Nanobody variants against the putative mRNA interferase YoeB

Target, the putative mRNA interferase YoeB from Caballeronia: MMARGVKFLMPSWSDYHQWRGSDAKIFEKLTGLINECCRSPFTGTGKPEPLKRERAWSRRIDDRNRLVYGVTDDHLVIVRCRGHYADT

Starting nanobody, numbered sequentially along the chain: QVQLVESGGGLVQAGGSLRLSCAASGFTGSNSLMAWFRRAPGKEREFVAYIGLRSGSTEYTDSVKGRFTISRDHAKNTVSLQMNSLRPEDTAVYYCAKFWEEGGKYYIYWGQGTRVTVSA

The predicted pose of the binder on its target:
């Protein structure tokens, strides 16, 4: 059994580094969720749920921000990690 | 054209067994994950189990551990879910799903579902 690698889809890489530079609490939560998702992509903290329209999964970072991700055998695929998927 | 075709659902009494199958065609590569989810009447779709097609790694939701076994057959390009010691709470439509990344984009494909009813 091998652990998953992490792959960032643009622009998620830029958002990830912006959090690292701007908000330590959000960055700590985000990295914790990423690590957890590598092991347990469909269960765990942050209310994991499927996003039908975006064909991806989400975890809650805080009230305004979500980690949106996909998963393959080899990778956790980071789609977005800033903002909330629009209700509109 | 990609397809996922589920089979094996039906009516069974509590304590019984069923084996679901999911045949995949039109997909490329082995770096993908296949999973079973289920939707009980009036509830949201929930995770049941997955298997990594290259690694063979598996995970199960807690409520099915020890009763359900997910497996893969590379030659037939199928994933199966053996469901033993079935309970009325396992009643749901069971969906097969395939997860993969290609060309910098992430994809999920959902099957049509197969109905499982477990009677008391």
């Amino acid at each position: 059994m091998m652990a998953r690698g992490v792959k960032f889809l643009m622009p998620s890489w830029s958002d990830y580094h912006q959090w690292r530079g701007s908000d330590a609490k959000i960055f700590e939560k985000l990295t914790g969720l990423i690590n957890e998702c590598c092991r347990s992509p469909f269960t765990g903290t942050g209310k994991p749920e499927p996003l039908k329209r975006e064909r991806a999964w989400s975890r809650r970072i805080d009230d305004r921000n979500r980690l949106v991700y996909g998963v393959t055998d080899d990778h956790l695929v980071i789609v977005r990690c800033r903002g909330h998927y629009a209700d509109t | 054209q990609v397809q996922l075709v589920e089979s094996g659902g039906g009516l069974v009494q509590a304590g019984g067994s069923l084996r679901l199958s999911c045949a995949a065609s039109g997909f490329t590569g082995s770096n993908s994950l296949m999973a079973w989810f289920r939707r009980a009447p009036g509830k949201e779709r929930e995770f049941v189990a997955y298997i990594g097609l290259r690694s063979g790694s598996t995970e199960y939701t807690d409520s099915v551990k020890g009763r359900f076994t997910i497996s893969r057959d590379h030659a037939k390009n199928t994933v199966s879910l053996q469901m033993n010691s079935l309970r009325p709470e396992d009643t749901a439509v069971y969906y097969c799903a395939k997860f993969w990344e290609e060309g910098g984009k992430y994809y999920i494909y959902w099957g049509q579902g197969t109905r499982v009813t477990v009677s008391a």

All structures and effects described here are computed predictions, and none is a measurement.

1. Q: With the starting nanobody as the reference, what does Y50D/F99W do? A: It is predicted to weaken binding greatly. In the reference, Y50 in CDR2 hydrogen-bonds to target R4 and rests on target P41 and F42, while F99 in CDR3 lies against target F42 and V71. The variant has no reliable pose. A charge beside this nonpolar patch or a larger ring within it could be responsible.

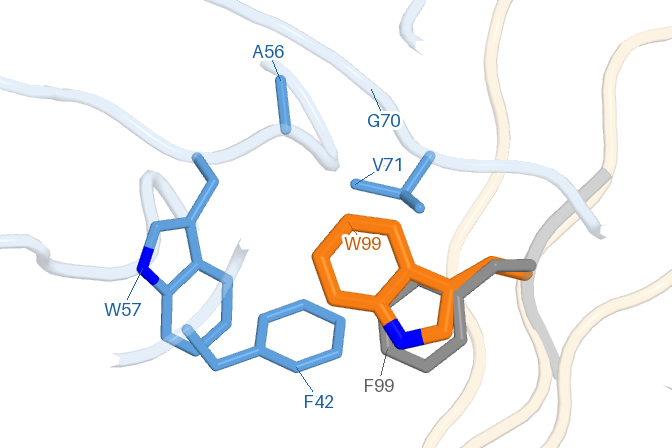
F99W near target F42, W57 and V71, with the old side chain gray, the new one orange and target residues blue. Only one of the repeated predictions is pictured each time, with dashes for its possible hydrogen bonds; the text follows the consensus of the predictions, so the two can differ.

2. Q: How does S32L/F99Y compare with the reference? A: Computed binding goes down sharply. Binder S32 in CDR1 only grazes target D73, whereas binder F99 sits on target F42 and V71. The edits add bulk at the first position and a hydroxyl at the second, but the modelled complex is too uncertain to show which matters.

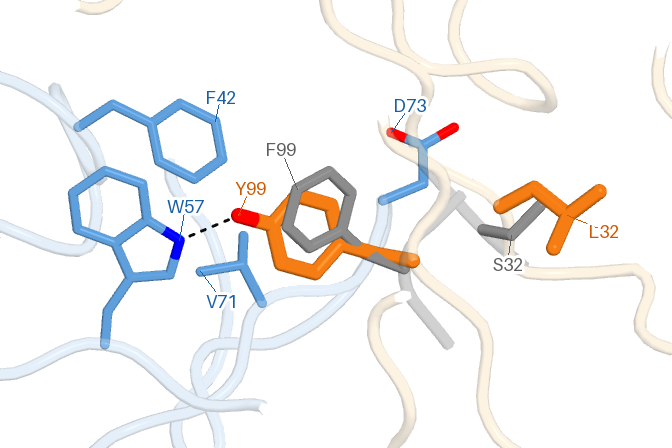
F99Y and S32L with target F42, W57, V71 and D73.

3. Q: What follows from L33Y/Y50F/E59W? A: This is a far poorer predicted binder, with no dependable placement. In the reference, L33 in CDR1 contacts target V71 and T72, Y50 bonds to target R4, and E59 in CDR2 meets target S40. The larger side chains at 33 and 59 might crowd the interface, though no edit can be blamed individually.

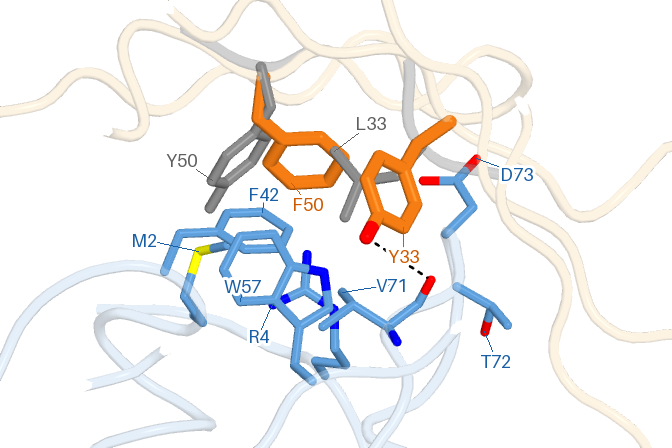
L33Y and Y50F among target R4, F42, V71 and T72.

4. Q: How does G52I/W100Y fare? A: The pair is predicted to be severely damaging. Binder G52 in CDR2 lightly touches target D73, and binder W100 in CDR3 skims target V71 and T72. Such faint contacts do not explain why the variant cannot be placed reliably. Glycine may allow a close approach or loop shape that branched isoleucine prevents.

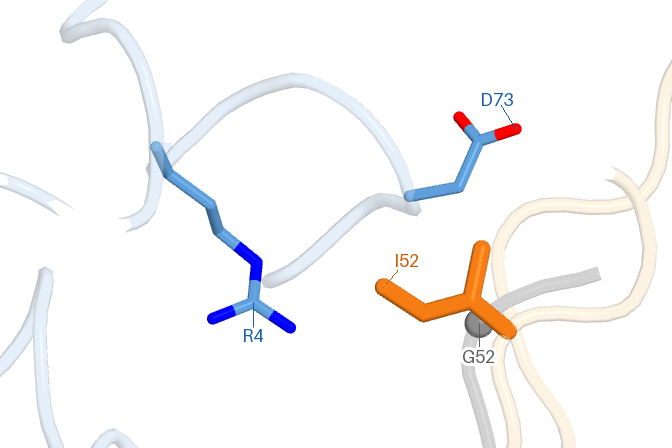
G52I beside target R4 and D73.

5. Q: What is the effect of S32T/Y50L/R54Y? A: It is predicted to be tolerated, and the reference stays. Binder T32 grazes target D73 as serine did. Binder L50 keeps target F42 but loses R4 and P41. In CDR2, R54Y gives up a salt bridge to target D74 and a backbone hydrogen bond to D73. New links may compensate: binder E59 pairs with target R4, and binder N31 shifts from target D74 to T72 and D73.

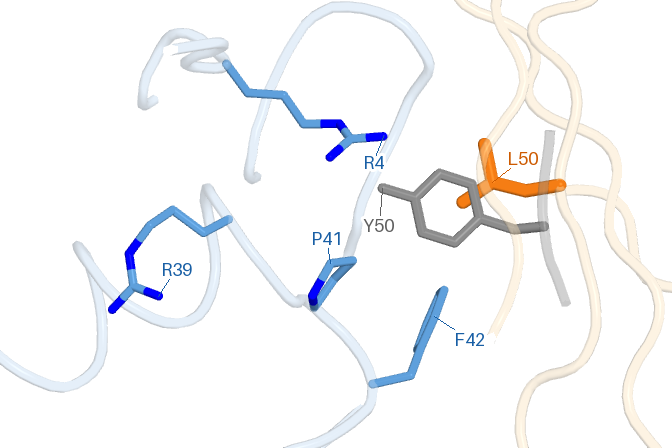
Y50L with target R4, P41 and F42.

6. Q: What happens with N31Y/Y50W/G52K? A: Computed binding falls steeply, and no trustworthy pose emerges. In the reference, N31 in CDR1 hydrogen-bonds to the backbone of target D74, Y50 bonds to target R4, and G52 lies near target D73. Lysine might seem suited to that acidic neighbor, but every edit adds bulk, so crowding is plausible.

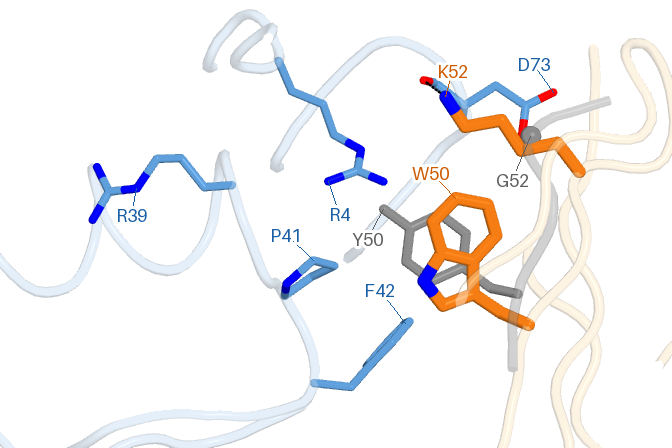
Y50W and G52K near target R4, P41, F42 and D73.

7. Q: What does S57A do? A: Predicted binding is essentially unchanged, and the edit is not kept. Binder S57 in CDR2 brushes target D73, while alanine brushes target M1. The serine hydroxyl appears to contribute little at this margin of the interface.

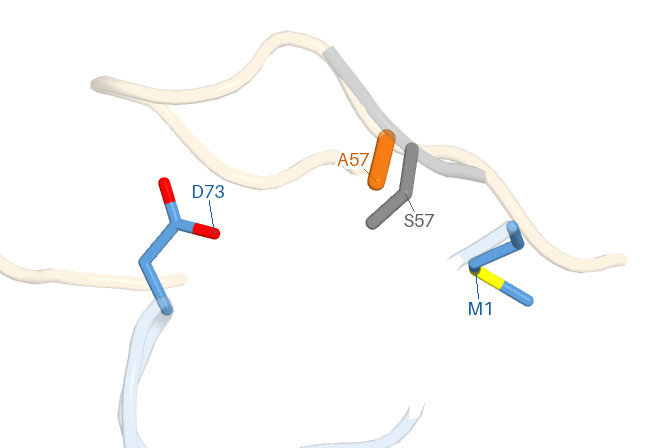
S57A with target M1 and D73.

8. Q: How does Y50F/I108P compare? A: Computed binding holds about level, so the reference stands. Binder F50 cannot hydrogen-bond to target R4, but its ring lies against R4, P41 and F42. In CDR3, P108 keeps target R55 and loses A56. Binder E101 and Y106 let go of target K7 and V71 respectively, losses perhaps offset by gains such as binder F99 reaching target W57.

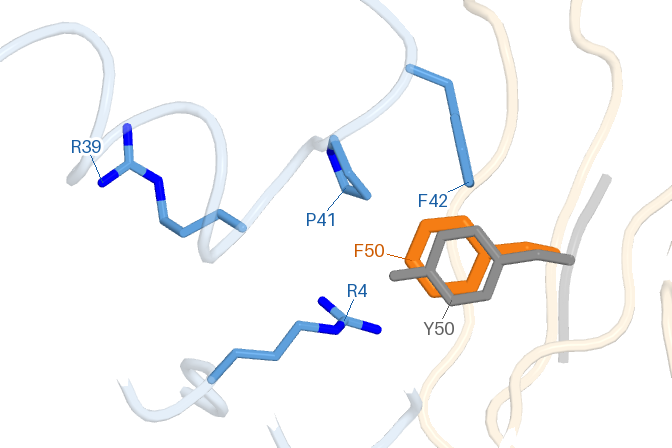
Y50F beside target R4, P41 and F42.

9. Q: What follows from G52Y/E59N/I108E? A: The combination is predicted to weaken binding drastically, leaving the pose unresolved. It puts a ring at binder 52 near target D73, shortens the side chain meeting target S40, and replaces the isoleucine lying on target R55 and A56. Glutamate could in principle pair with that arginine, but nothing shows that it does, and the edits' effects cannot be separated.

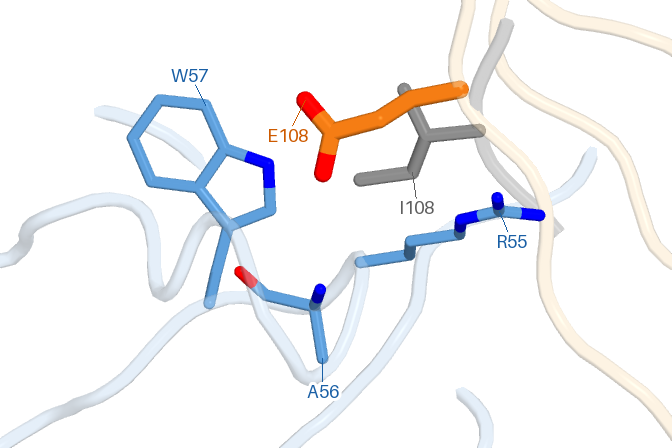
I108E with target R55, A56 and W57.

10. Q: How does F99Y fare on its own? A: It is a poorer predicted binder. Binder Y99 retains the contacts with target F42 and V71 and adds a hydrogen bond to target W57. That bond may not repay the cost of fitting a hydroxyl into a tight, largely nonpolar site. The much larger drop in variant 2 suggests that S32L did additional harm there.

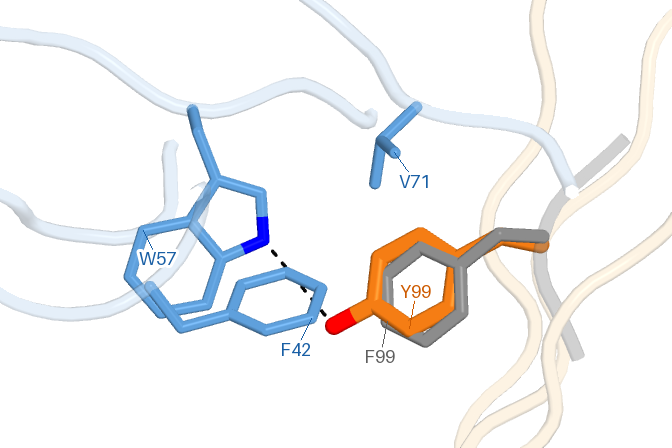
F99Y among target F42, W57 and V71.

11. Q: What is the effect of L33Y/K105W? A: Computed binding goes far down, with no credible pose. Binder L33 normally fits against target V71 and T72, while K105 in CDR3 hardly reaches target L9. The L33Y edit shared with variant 3 suggests that tyrosine fits poorly here, although neither variant isolates it.

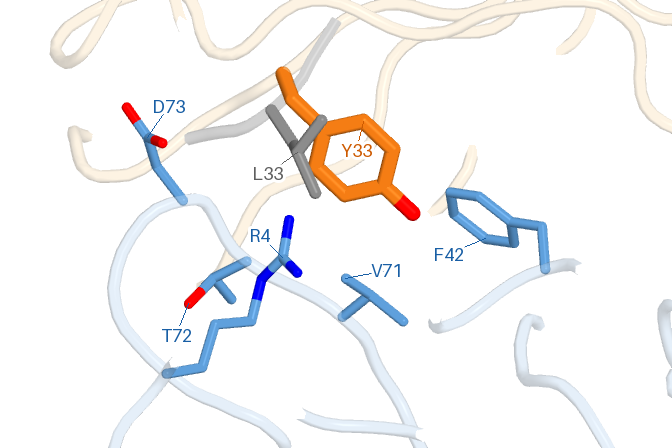
L33Y near target F42, V71, T72 and D73.

12. Q: What happens with N31I? A: The edit is predicted to be damaging. Binder N31 rests against target D74 and hydrogen-bonds to its backbone, whereas isoleucine makes no lasting target contact. This acidic loop appears to suit a polar amide better than a hydrocarbon.

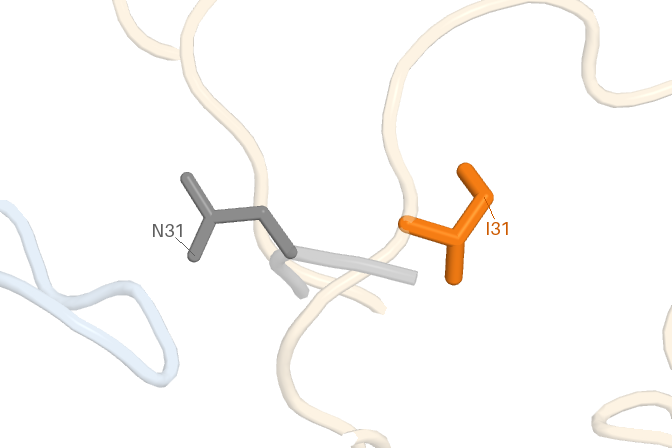
N31I, with the earlier binder laid onto the new pose.

13. Q: What does F99M do? A: It is predicted to strengthen binding, and this variant becomes the reference. Binder M99 keeps target F42 but gives up V71. Meanwhile binder Y106 gains target T72, and binder N31 trades its bond to the target D74 backbone for one to that side chain and a backbone-to-backbone bond with D73. Flexible methionine may let the neighboring loops settle better than a rigid ring does.

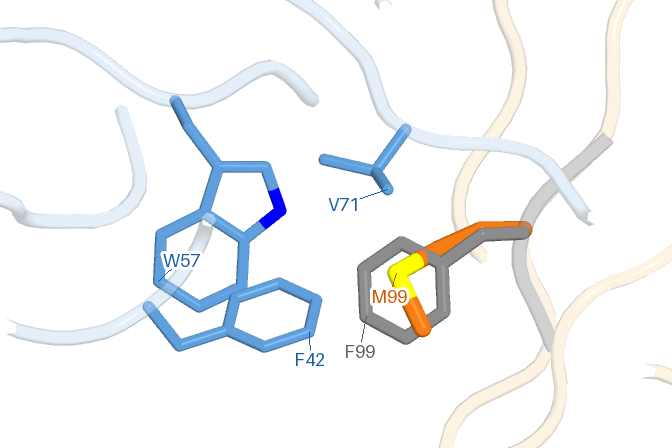
F99M among target F42, W57 and V71.

14. Q: How does S55N compare with the reference? A: Computed binding goes down. Binder S55 in CDR2 hydrogen-bonds to target D73 through both backbone and hydroxyl. Asparagine keeps the former bond, but its side chain bonds to the target backbone instead of the carboxylate. Binder N31, L33 and E101 also lose contacts with target D74, V71 and V77 respectively. The short hydroxyl probably fits this spot better.

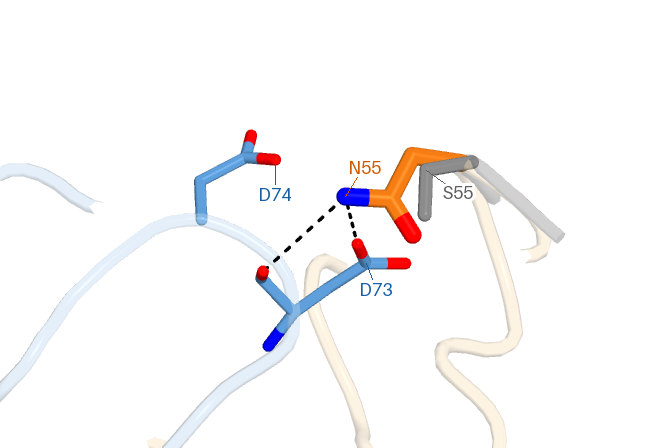
S55N beside target D73 and D74.

15. Q: What follows from L53W/E101L? A: The result is a better predicted binder, and both edits join F99M in the reference. In CDR2, W53 preserves leucine's backbone hydrogen bond to target D73. In CDR3, L101 replaces a salt bridge to target K7 with packing against it and stays on target V77. Leucine may suit the valine and the lysine's hydrocarbon stem, but either edit could supply the gain.

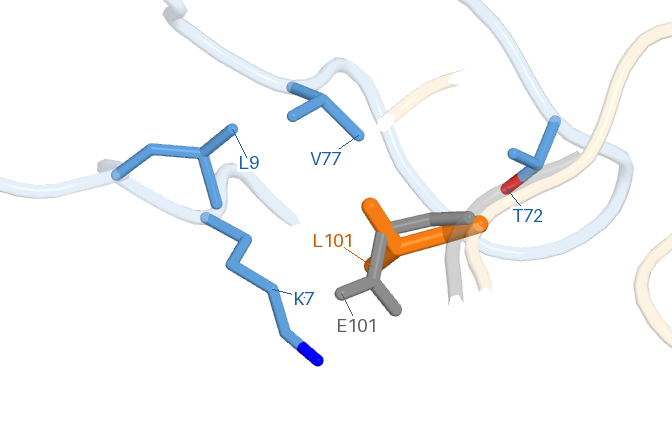
E101L with target K7, L9, T72 and V77.

16. Q: How does S30A/L33R fare? A: It is predicted to be highly damaging, and the binder's placement becomes uncertain. Binder S30 in CDR1 only skims target D73, but L33 in the reference nestles against target F42, V71 and T72. A long, charged arginine in that mostly nonpolar space is the likelier cause, though it is not tested alone.

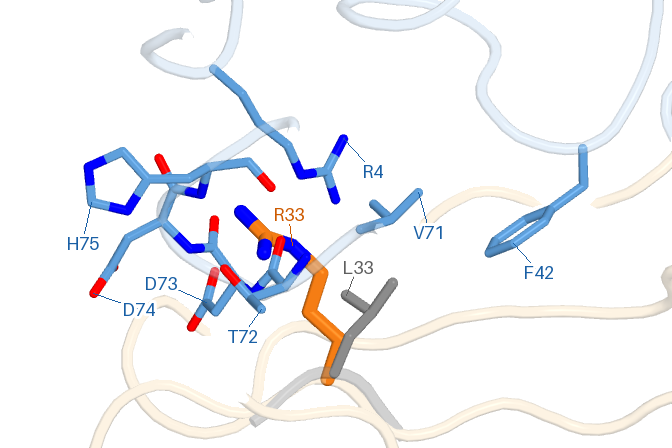
L33R near target F42, V71 and T72, with the variant laid onto the earlier design's pose.

17. Q: What is the effect of M99F? A: Restoring phenylalanine is predicted to weaken binding. Either residue contacts target F42, but with the ring, binder I108 loses target W57, and the backbone-to-backbone bond between binder N31 and target D73 gives way to one from the asparagine side chain. This agrees with variant 13 and suggests that position 99 affects how its neighbors sit.

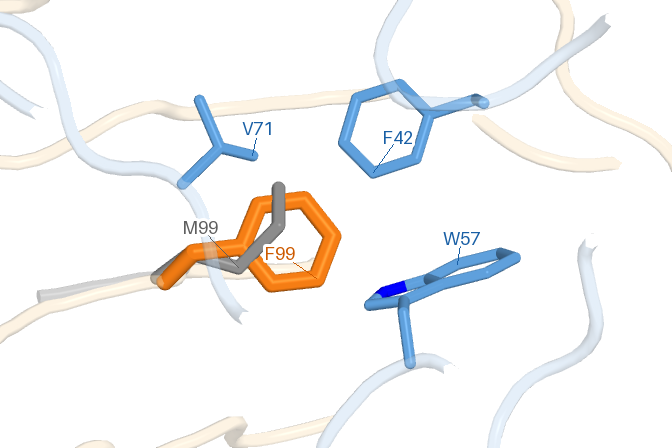
M99F among target F42, W57 and V71.

18. Q: What happens with S32A/R54S/I108Q? A: The set is predicted to be advantageous and is carried into the reference. Binder Q108 keeps isoleucine's backbone bond to target R55 and its packing on R55 and A56, adding hydrogen bonds to target W57 and the A56 backbone. Binder Y109 also reaches target R55, while A32 still just grazes target D73. Binder 54 loses its salt bridge to target D74, and both 53 and 54 lose backbone bonds to target D73. The glutamine's bonds may outweigh these losses, but the credit belongs to the set.

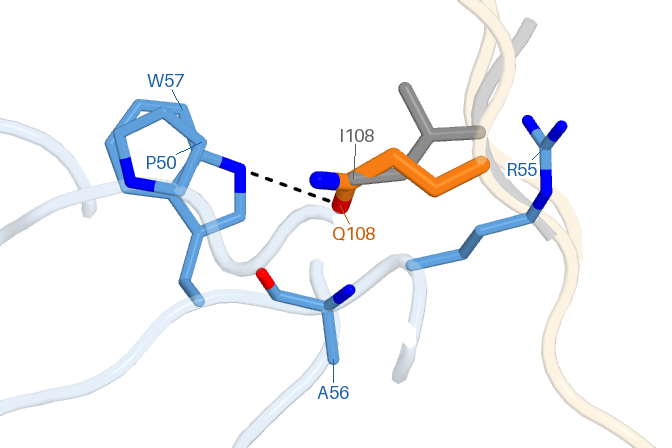
I108Q with target P50, R55, A56 and W57.

19. Q: What does Y50F/G52A/G104A do? A: Computed binding goes down. Binder F50 stays on target F42 without the hydrogen bond to R4. Binder A52 and, in CDR3, A104 remain in faint contact with target D73 and L9 respectively, but binder S55 loses its bonds to D73. Since Y50F is tolerated in variant 8, the methyl at 52 may be disturbing CDR2, though the grouped edits leave this open.

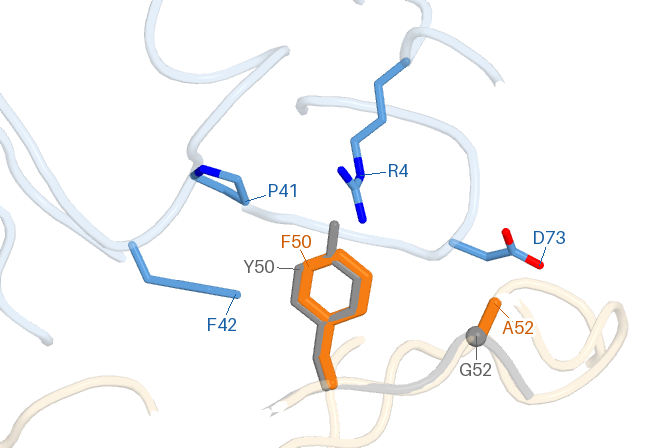
Y50F and G52A near target R4, P41, F42 and D73.

The best design is variant 18, a far better predicted binder than the start, carrying S32A/L53W/R54S/F99M/E101L/I108Q: QVQLVESGGGLVQAGGSLRLSCAASGFTGSNALMAWFRRAPGKEREFVAYIGWSSGSTEYTDSVKGRFTISRDHAKNTVSLQMNSLRPEDTAVYYCAKMWLEGGKYYQYWGQGTRVTVSA

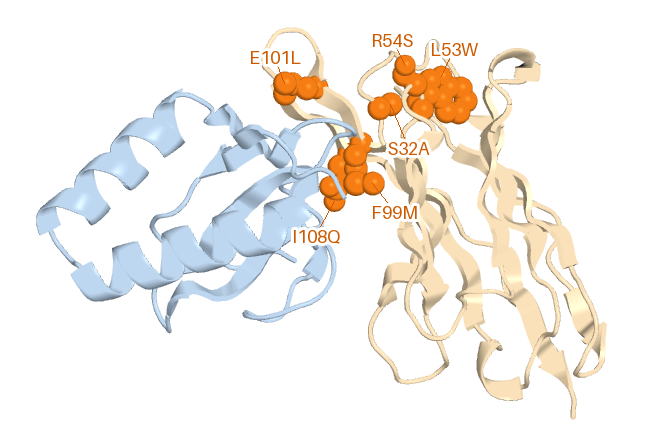
The whole final complex, with the target pale blue, the binder pale orange and side chains that differ from the start as orange spheres.

For this target, the predictions favor nonpolar cover over target F42, supplied by binder L33, Y50 and M99 and framework F37 and F47. Methionine is preferred to phenylalanine at 99, and phenylalanine to tyrosine. At 50, tyrosine also bonds to target R4, although leucine and phenylalanine are tolerated in some combinations.

At the target's D73 and D74 loop, they favor small polar partners, with asparagine at binder 31 and serine at 55; the salt bridge from binder 54 appears dispensable. Along the target's strands, aromatic binder Y106 covers A56 and the stretch from G70 to T72, and framework W110 lies on target P50 and W57. Leucine at binder 101 against target K7 and V77, and hydrogen-bonding glutamine at 108 along target R55 to W57, are favored as parts of grouped edits.

The predictions argue against isoleucine at binder 31, asparagine at 55 and aromatic rings at 99. With less certainty, because those edits never come alone, they also discourage leucine at 32, tyrosine or arginine at 33, aspartate or tryptophan at 50, and anything larger than glycine at 52.